Tuning a nanobody against a YacL family protein

The target was a YacL family protein from Oceanospirillaceae, or possibly one domain of it. Its binding site combined a helical face with neighboring strand and loop residues. Every structure and outcome here was computed, so each is a forecast of binding rather than a measurement.

Target sequence: MDHEFWFEGRKPIASVGDDLAAFGIWLTDEIGDDLKHLRALITTTELLMEGGLRDYRWQGKSMLLQLTRQEADVSAHTLYQDEDLHLEDESLSIQDFDQQAACGIEDFHELLLAWKDFIAS

Starting nanobody: EVQLQASGGGLVQPGGSLRLSCAASGITSSINFMSWYRQAPGKQREVVATIDYQQITAYQDSVEGRFTISRDMAKNTVYLQMNSLKPEDTAVYFCNALLIGNPEHSYWGQGTQVTVSS

Modelled complex:
Amino acid sequence: MDHEFWFEGRKPIASVGDDLAAFGIWLTDEIGDDLKHLRALITTTELLMEGGLRDYRWQGKSMLLQLTRQEADVSAHTLYQDEDLHLEDESLSIQDFDQQAACGIEDFHELLLAWKDFIAS
Amino acid sequence: EVQLQASGGGLVQPGGSLRLSCAASGITSSINFMSWYRQAPGKQREVVATIDYQQITAYQDSVEGRFTISRDMAKNTVYLQMNSLKPEDTAVYFCNALLIGNPEHSYWGQGTQVTVSS
């Protein structure tokens, strides 16, 4: 998973590849420099990868994280609250990489570890 | 010294319920993450349920919908409500706490036996 991390002042910023941009936004806005939360999430991810836990769901301030043993998914809350969103409105889904992304659970785990190393450096 | 005291096990018939408790004492830093594990005879210890400091929960496949993990932050106590118990749930149940600190440290409680038998 291609990513770039930097500081804007004291705020750590993440950018992740084009179709995975929602993960960068999620890291920046939902996790930030909260090492306590990040460590809990890394532990949960490892227990999922080992086959111990079934899934995990965290509804943050503006984005939802969903994990399975195989996959991580982040999505903006507005996607869940669109009652009149027609299922055939594919342009909303396709064009909203800033609002939804998915990747393999191993790639997600590596992203979390990379973020932890970055904000601890 | 950090100590975890697990209790609430016992013998119950299939379909019955039990509530396990695990109280932590000697805590010198925040508890980040608490878990219940179980170990059946001849099997490896396996995670059953987890709860973090924000009270977000996760479960093993076989217990989802039947077991509920919760915690009392003020008492540093974690609970496992076990409903619709099955013989397959027979095991020694252990609690675990991950504390924030130096290197993060994980602590184990003594087990409490749960037996589900007709």

Residues are numbered sequentially along each chain, not by an antibody scheme. The target's helical face ran from K36 to L47, its loops supplied D34, L53 and R54, and a strand supplied Y56 and W58. The binder met the helix with all three CDR loops, and the strand and loops with CDR2 and nearby framework. This design was the first lead, and each trial altered the current lead.

Trial 1 was Q54I+A58V+E104W. In CDR2, Q54 hydrogen-bonded to target H37 and A58 rested on target L53, while E104 in CDR3 formed a salt bridge with target R39. With these swaps, the modelled complex seemed far more loosely bound. No reliable pose emerged. Trading two polar partners for hydrophobic side chains may have contributed, but no single swap could be blamed.

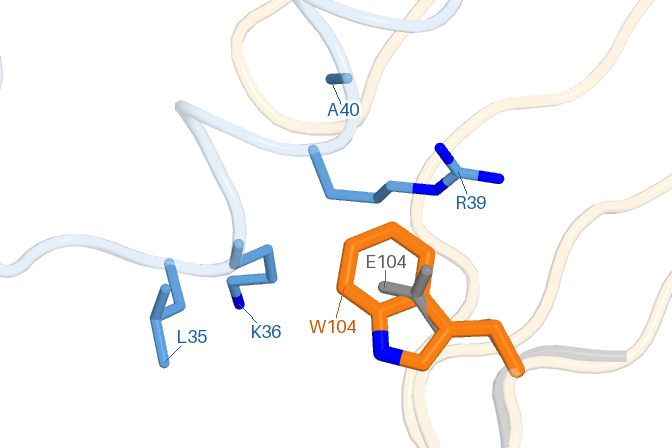
E104W laid onto the earlier pose near target K36, R39 and A40, with the old side chain gray, the new one orange and target residues blue. These views use one predicted model apiece and draw its polar contacts as dashes; some don't hold up in repeat predictions, and the text doesn't count them.

Trial 2 was S29F, at a CDR1 serine with no persistent target contact. For this variant, binding was expected to be stronger than the current lead's, and it became the new lead. F29 made no persistent contact either, so contacts did not explain the gain. An effect on loop shape was one possibility.

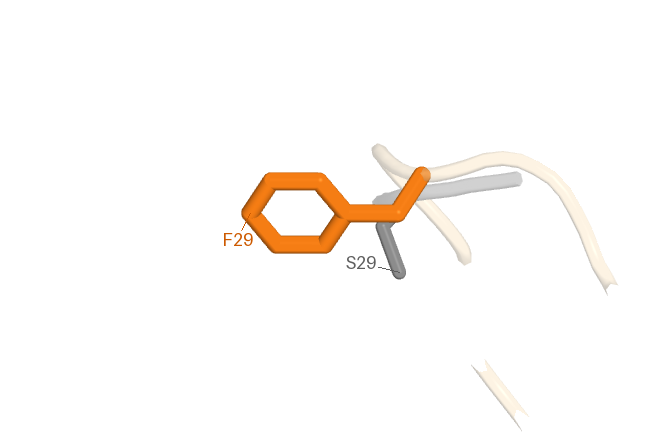
S29F, with no target residue near enough to draw.

Trial 3 was I100F, at a CDR3 isoleucine lying against target K36. The predicted effect was to weaken binding greatly, and the pose became uncertain. The loop as it stood may have been unable to seat the larger ring.

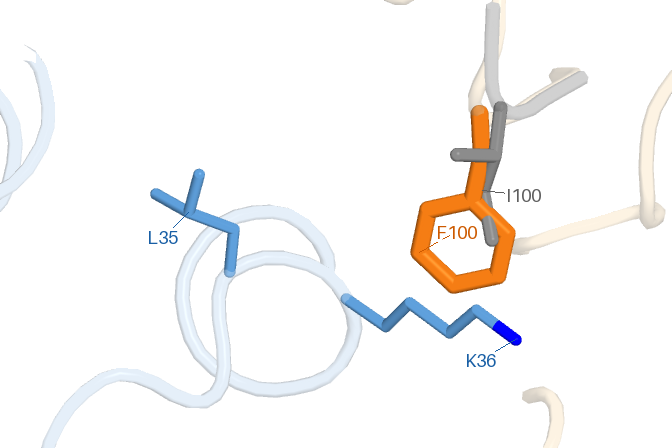
I100F beside target L35 and K36.

Trial 4 was F33L+Y53S+I100F. In CDR1, F33 covered target A40, T43 and L47. In CDR2, Y53 hydrogen-bonded to target D34 and leaned on K36 and H37, while I100 also met K36. Afterward, the binder showed a large predicted loss in affinity, with no dependable pose. Removing two aromatic rings from the helix probably did not help, though I100F had been costly by itself.

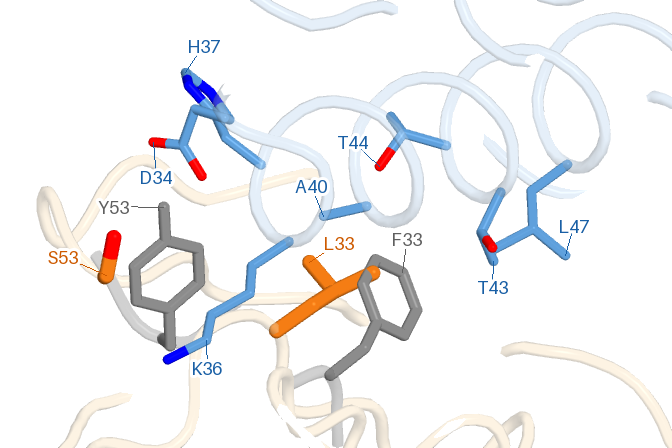
F33L and Y53S near target D34, K36, H37, A40, T43 and L47.

Trial 5 was T50Y+D52M+Q54T, all in CDR2. T50 sat against target L53, D52 grazed target A40 and Y56, and Q54 now rested on target H37. The computed complex seemed much more loosely bound and had no clear arrangement. Crowding by tyrosine or methionine was a plausible cause.

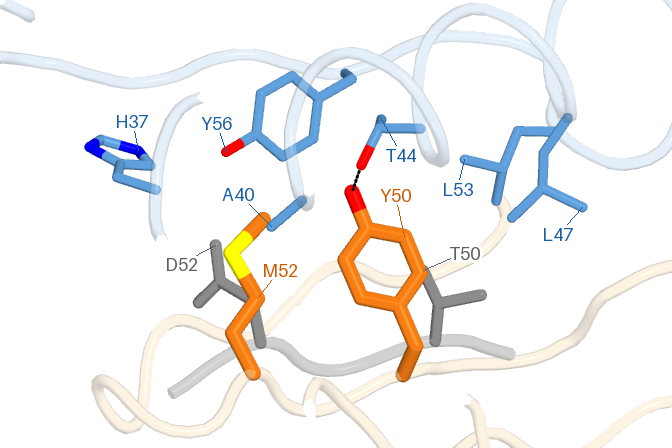
D52M and T50Y near target A40, L47, L53 and Y56.

Trial 6 was N32S+D52T+Y59F. N32 in CDR1 lay against target K36 and hydrogen-bonded to its backbone, D52 made only glancing contacts, and Y59 in CDR2 paired backbone to backbone with target R54. Binding was expected to be far weaker than the current lead's, and no pose could be trusted. Phenylalanine keeps the same backbone groups, so the cause perhaps lay in its missing hydroxyl or in the other swaps.

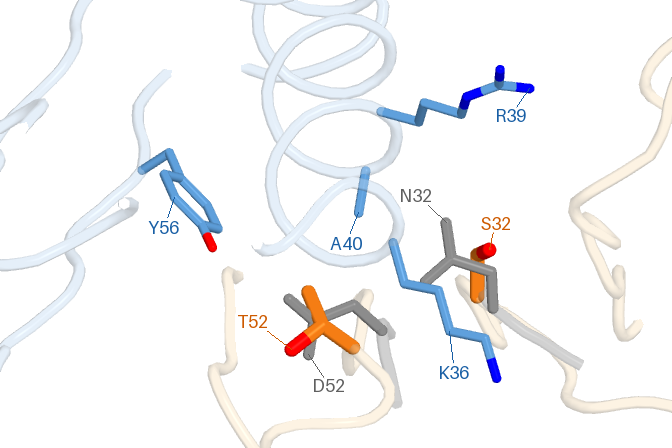
N32S and D52T near target K36, R39, A40 and Y56.

Trial 7 was N32L+T57I+I100R. N32 and I100 both contacted target K36, and T57 in CDR2 brushed target Y56. The swaps were predicted to weaken binding sharply, leaving the pose unresolved. Leucine cannot form asparagine's side-chain hydrogen bonds, and arginine may have been repelled by target K36 and R39.

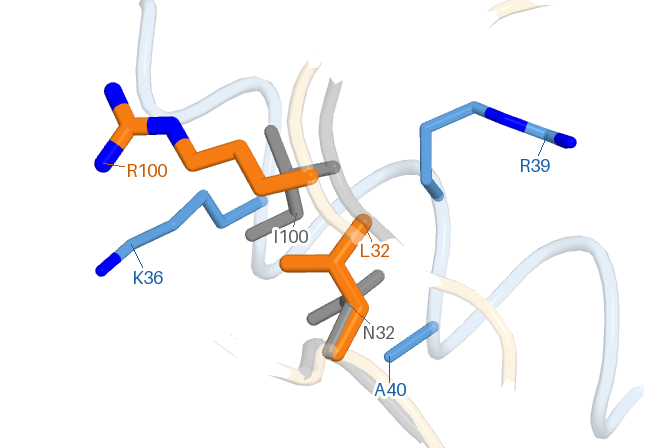
N32L and I100R laid onto the earlier pose near target K36, R39 and A40.

Trial 8 was I56S, at a CDR2 isoleucine nestled against target Y56 and W58. After it, modelled affinity fell far below the current lead's, with no credible pose. In this setting, the binder apparently relied on hydrophobic contact that a small, polar serine could not supply.

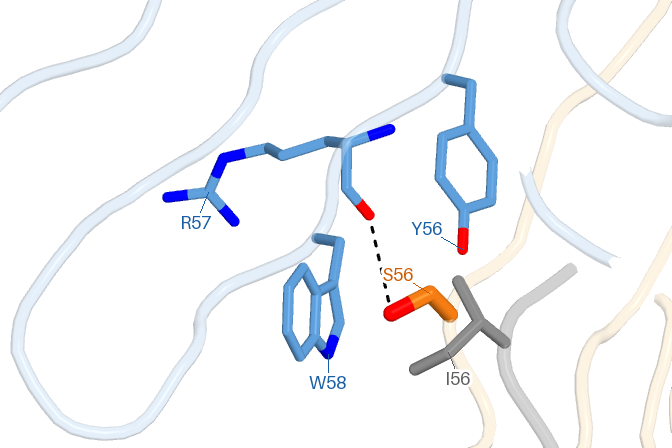
I56S beside target Y56, R57 and W58.

Trial 9 was N32D, at the asparagine bonded to the backbone of target K36. The modelled complex seemed far more loosely bound, and its geometry was uncertain. Aspartate has nearly the same shape but cannot donate a side-chain hydrogen bond, which may have mattered while this lead used that link.

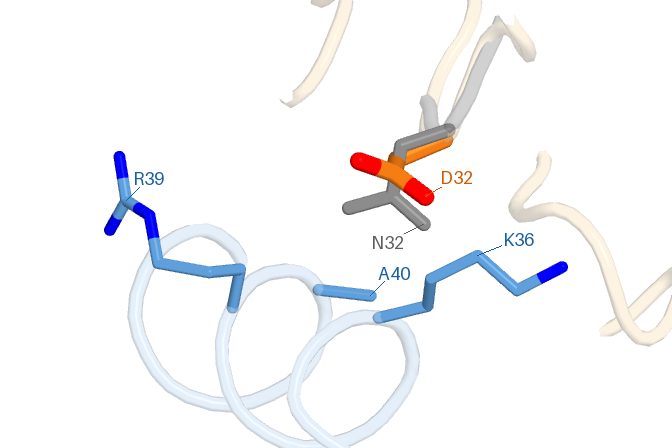
N32D laid onto the earlier pose near target K36, R39 and A40.

Trial 10 was F33Y+D52E+Y53R. F33 and Y53 lay along the target helix, with Y53 also bonded to target D34, and D52 skimmed target A40 and Y56. Expected binding was much weaker than the current lead's, without a settled pose. A hydroxyl on a largely nonpolar patch, or an arginine near target K36, could have been responsible.

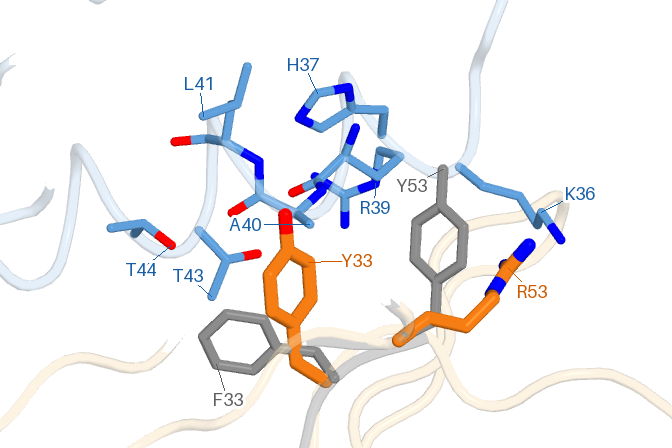
F33Y and Y53R laid onto the earlier pose near target K36, H37, A40 and T43.

Trial 11 was N32R, again at the contact with target K36. Its predicted effect was to weaken binding severely, and no reliable pose remained. A long, positive side chain probably suited neither the space nor the charge around target K36 and R39.

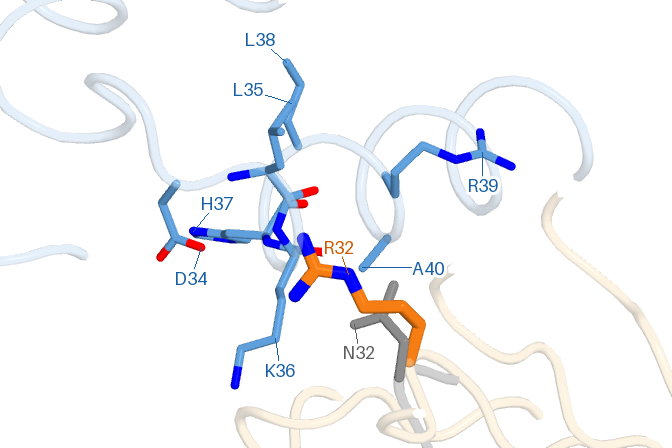
N32R laid onto the earlier pose near target K36, H37, R39 and A40.

Trial 12 was Y53S+I56Y+Y59V. These CDR2 residues held target D34, K36 and H37, the target's Y56 and W58, and the backbone of target R54, respectively. The binder showed a large computed loss in affinity and no convincing pose. Serine probably could not replace the reach of Y53, though the swaps' effects were inseparable.

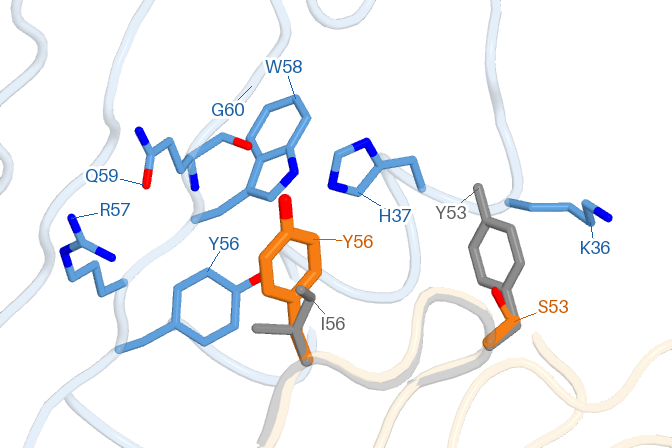
I56Y and Y53S laid onto the earlier pose near target K36, H37, Y56 and W58.

Trial 13 was Y53I+Q54N+I100F. Y53 bridged target D34, K36 and H37, Q54 touched H37, and I100 touched K36. The predicted complex seemed much more loosely bound. N54 hydrogen-bonded to target H37 and binder L98 reached target T43, but I53 only grazed H37 and F100 only grazed target R39. Binder E104 also lost its salt bridge to R39. The new contacts apparently could not repay these losses.

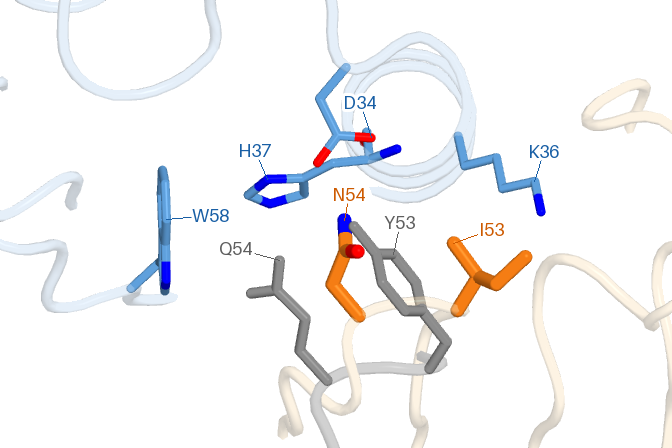
Y53I and Q54N near target D34, K36, H37 and W58.

Trial 14 was T50L, at the threonine against target L53. Binding was expected to be far weaker than the current lead's, and the pose was indeterminate. Together with the earlier tyrosine variant, this suggested little room for a larger side chain, even a hydrophobic one.

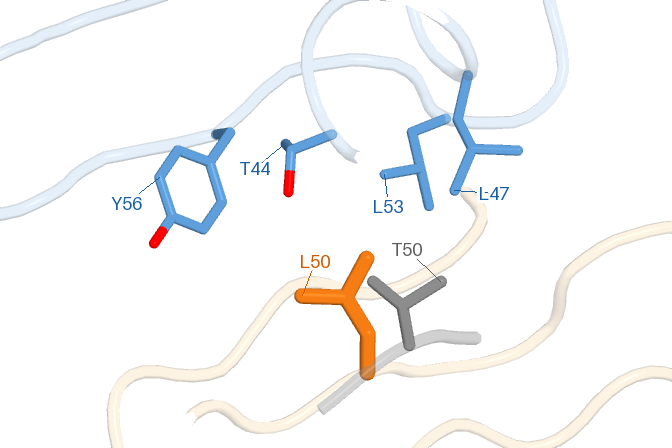
T50L near target T44, L47, L53 and Y56.

Trial 15 was N32D+F33V+Q54N, at residues contacting target K36, the target's A40, T43 and L47, and target H37, respectively. The predicted effect was to weaken binding greatly, with no trustworthy pose. N32D alone had done likewise in this lead, so the smaller valine's share of the loss was unknown.

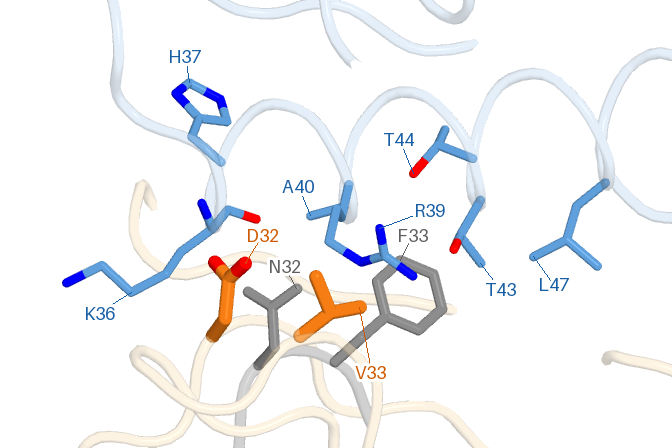
N32D and F33V near target K36, A40, T43 and L47.

Trial 16 was I56S+I100F+P103G. I56 rested on target Y56 and W58, I100 on target K36, and P103 in CDR3 had no lasting contact. After these swaps, the binder showed a predicted gain in affinity and became the current lead. F100 spread across target K36, R39 and A40, G103 brushed R39, and S56 kept contact with target Y56 alone. Binder D52 gained a hydrogen bond to target Y56 and binder L98 met target T43, while N32 lost its backbone bond.

I56S and I100F had each been predicted to hurt badly alone. Replacing rigid proline with flexible glycine may have let CDR3 seat the ring, but P103G was never tested separately, so the credit belonged to the combination.

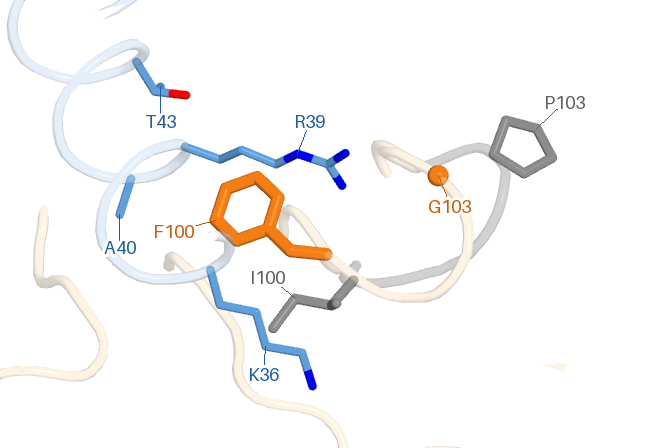
I100F and P103G near target K36, R39, A40 and T43.

Trial 17 was N32D, at an asparagine that now had no stable target contact. The modelled complex seemed about as tightly bound, and the current lead stood. D32 formed a salt bridge with target K36 and the backbone of binder G101 bonded to target R39, but binder L98 left target T43. These changes may have cancelled. Unlike in trial 9, there was no N32 hydrogen bond to lose.

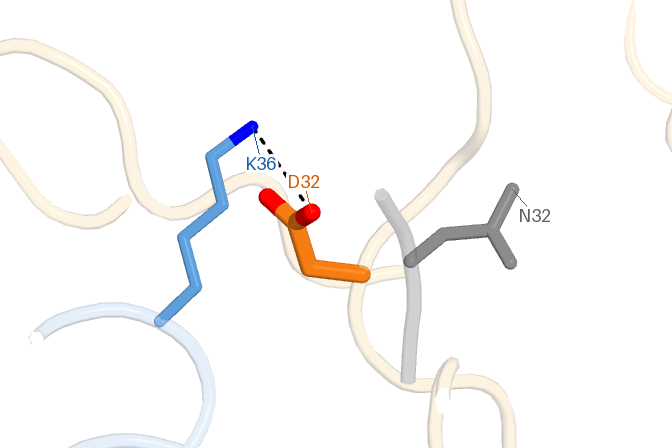
N32D beside target K36.

Trial 18 was T57A, at the threonine skimming target Y56. Binding was expected to be on par with the current lead's, so the swap was not kept. A57 touched target Y56 just as lightly, suggesting that this side chain contributed little.

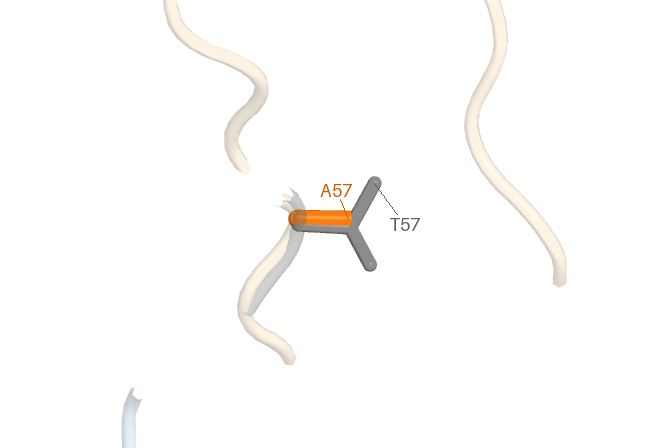
T57A, with no target residue near enough to draw.

The best design came from trial 16 and carried S29F+I56S+I100F+P103G. It was predicted to bind far better than the starting nanobody, with a confidently modelled interface.

Final nanobody: EVQLQASGGGLVQPGGSLRLSCAASGITFSINFMSWYRQAPGKQREVVATIDYQQSTAYQDSVEGRFTISRDMAKNTVYLQMNSLKPEDTAVYFCNALLFGNGEHSYWGQGTQVTVSS

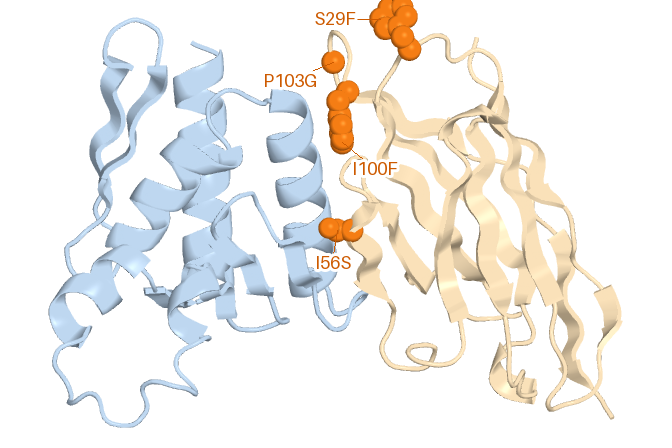
The whole final complex, with the target pale blue, the binder pale orange and side chains that differ from the start as orange spheres.

Overall, the predictions favored aromatic side chains along the target helix: binder F33 over A40 and T43, Y53 against K36 and H37 with a hydrogen bond to D34, and F100 across K36, R39 and A40. The evidence for keeping F33 and Y53 came only from contacts and combined swaps, and F100 was favored only alongside S56 and G103. F29 helped without a steady contact.

Around target L53, the preferred design kept compact side chains at binder V47, T50 and A58. Binder D52 offered target Y56 a hydrogen bond, while the backbone of Y59 and the acidic E64 held target R54. The predictions disfavored extra bulk at binder position 50, arginine near target K36 and R39, and shrinking position 56 or enlarging position 100 in isolation. Position 57 tolerated alanine, and position 32 accepted aspartate only in a lead that no longer used its hydrogen bond.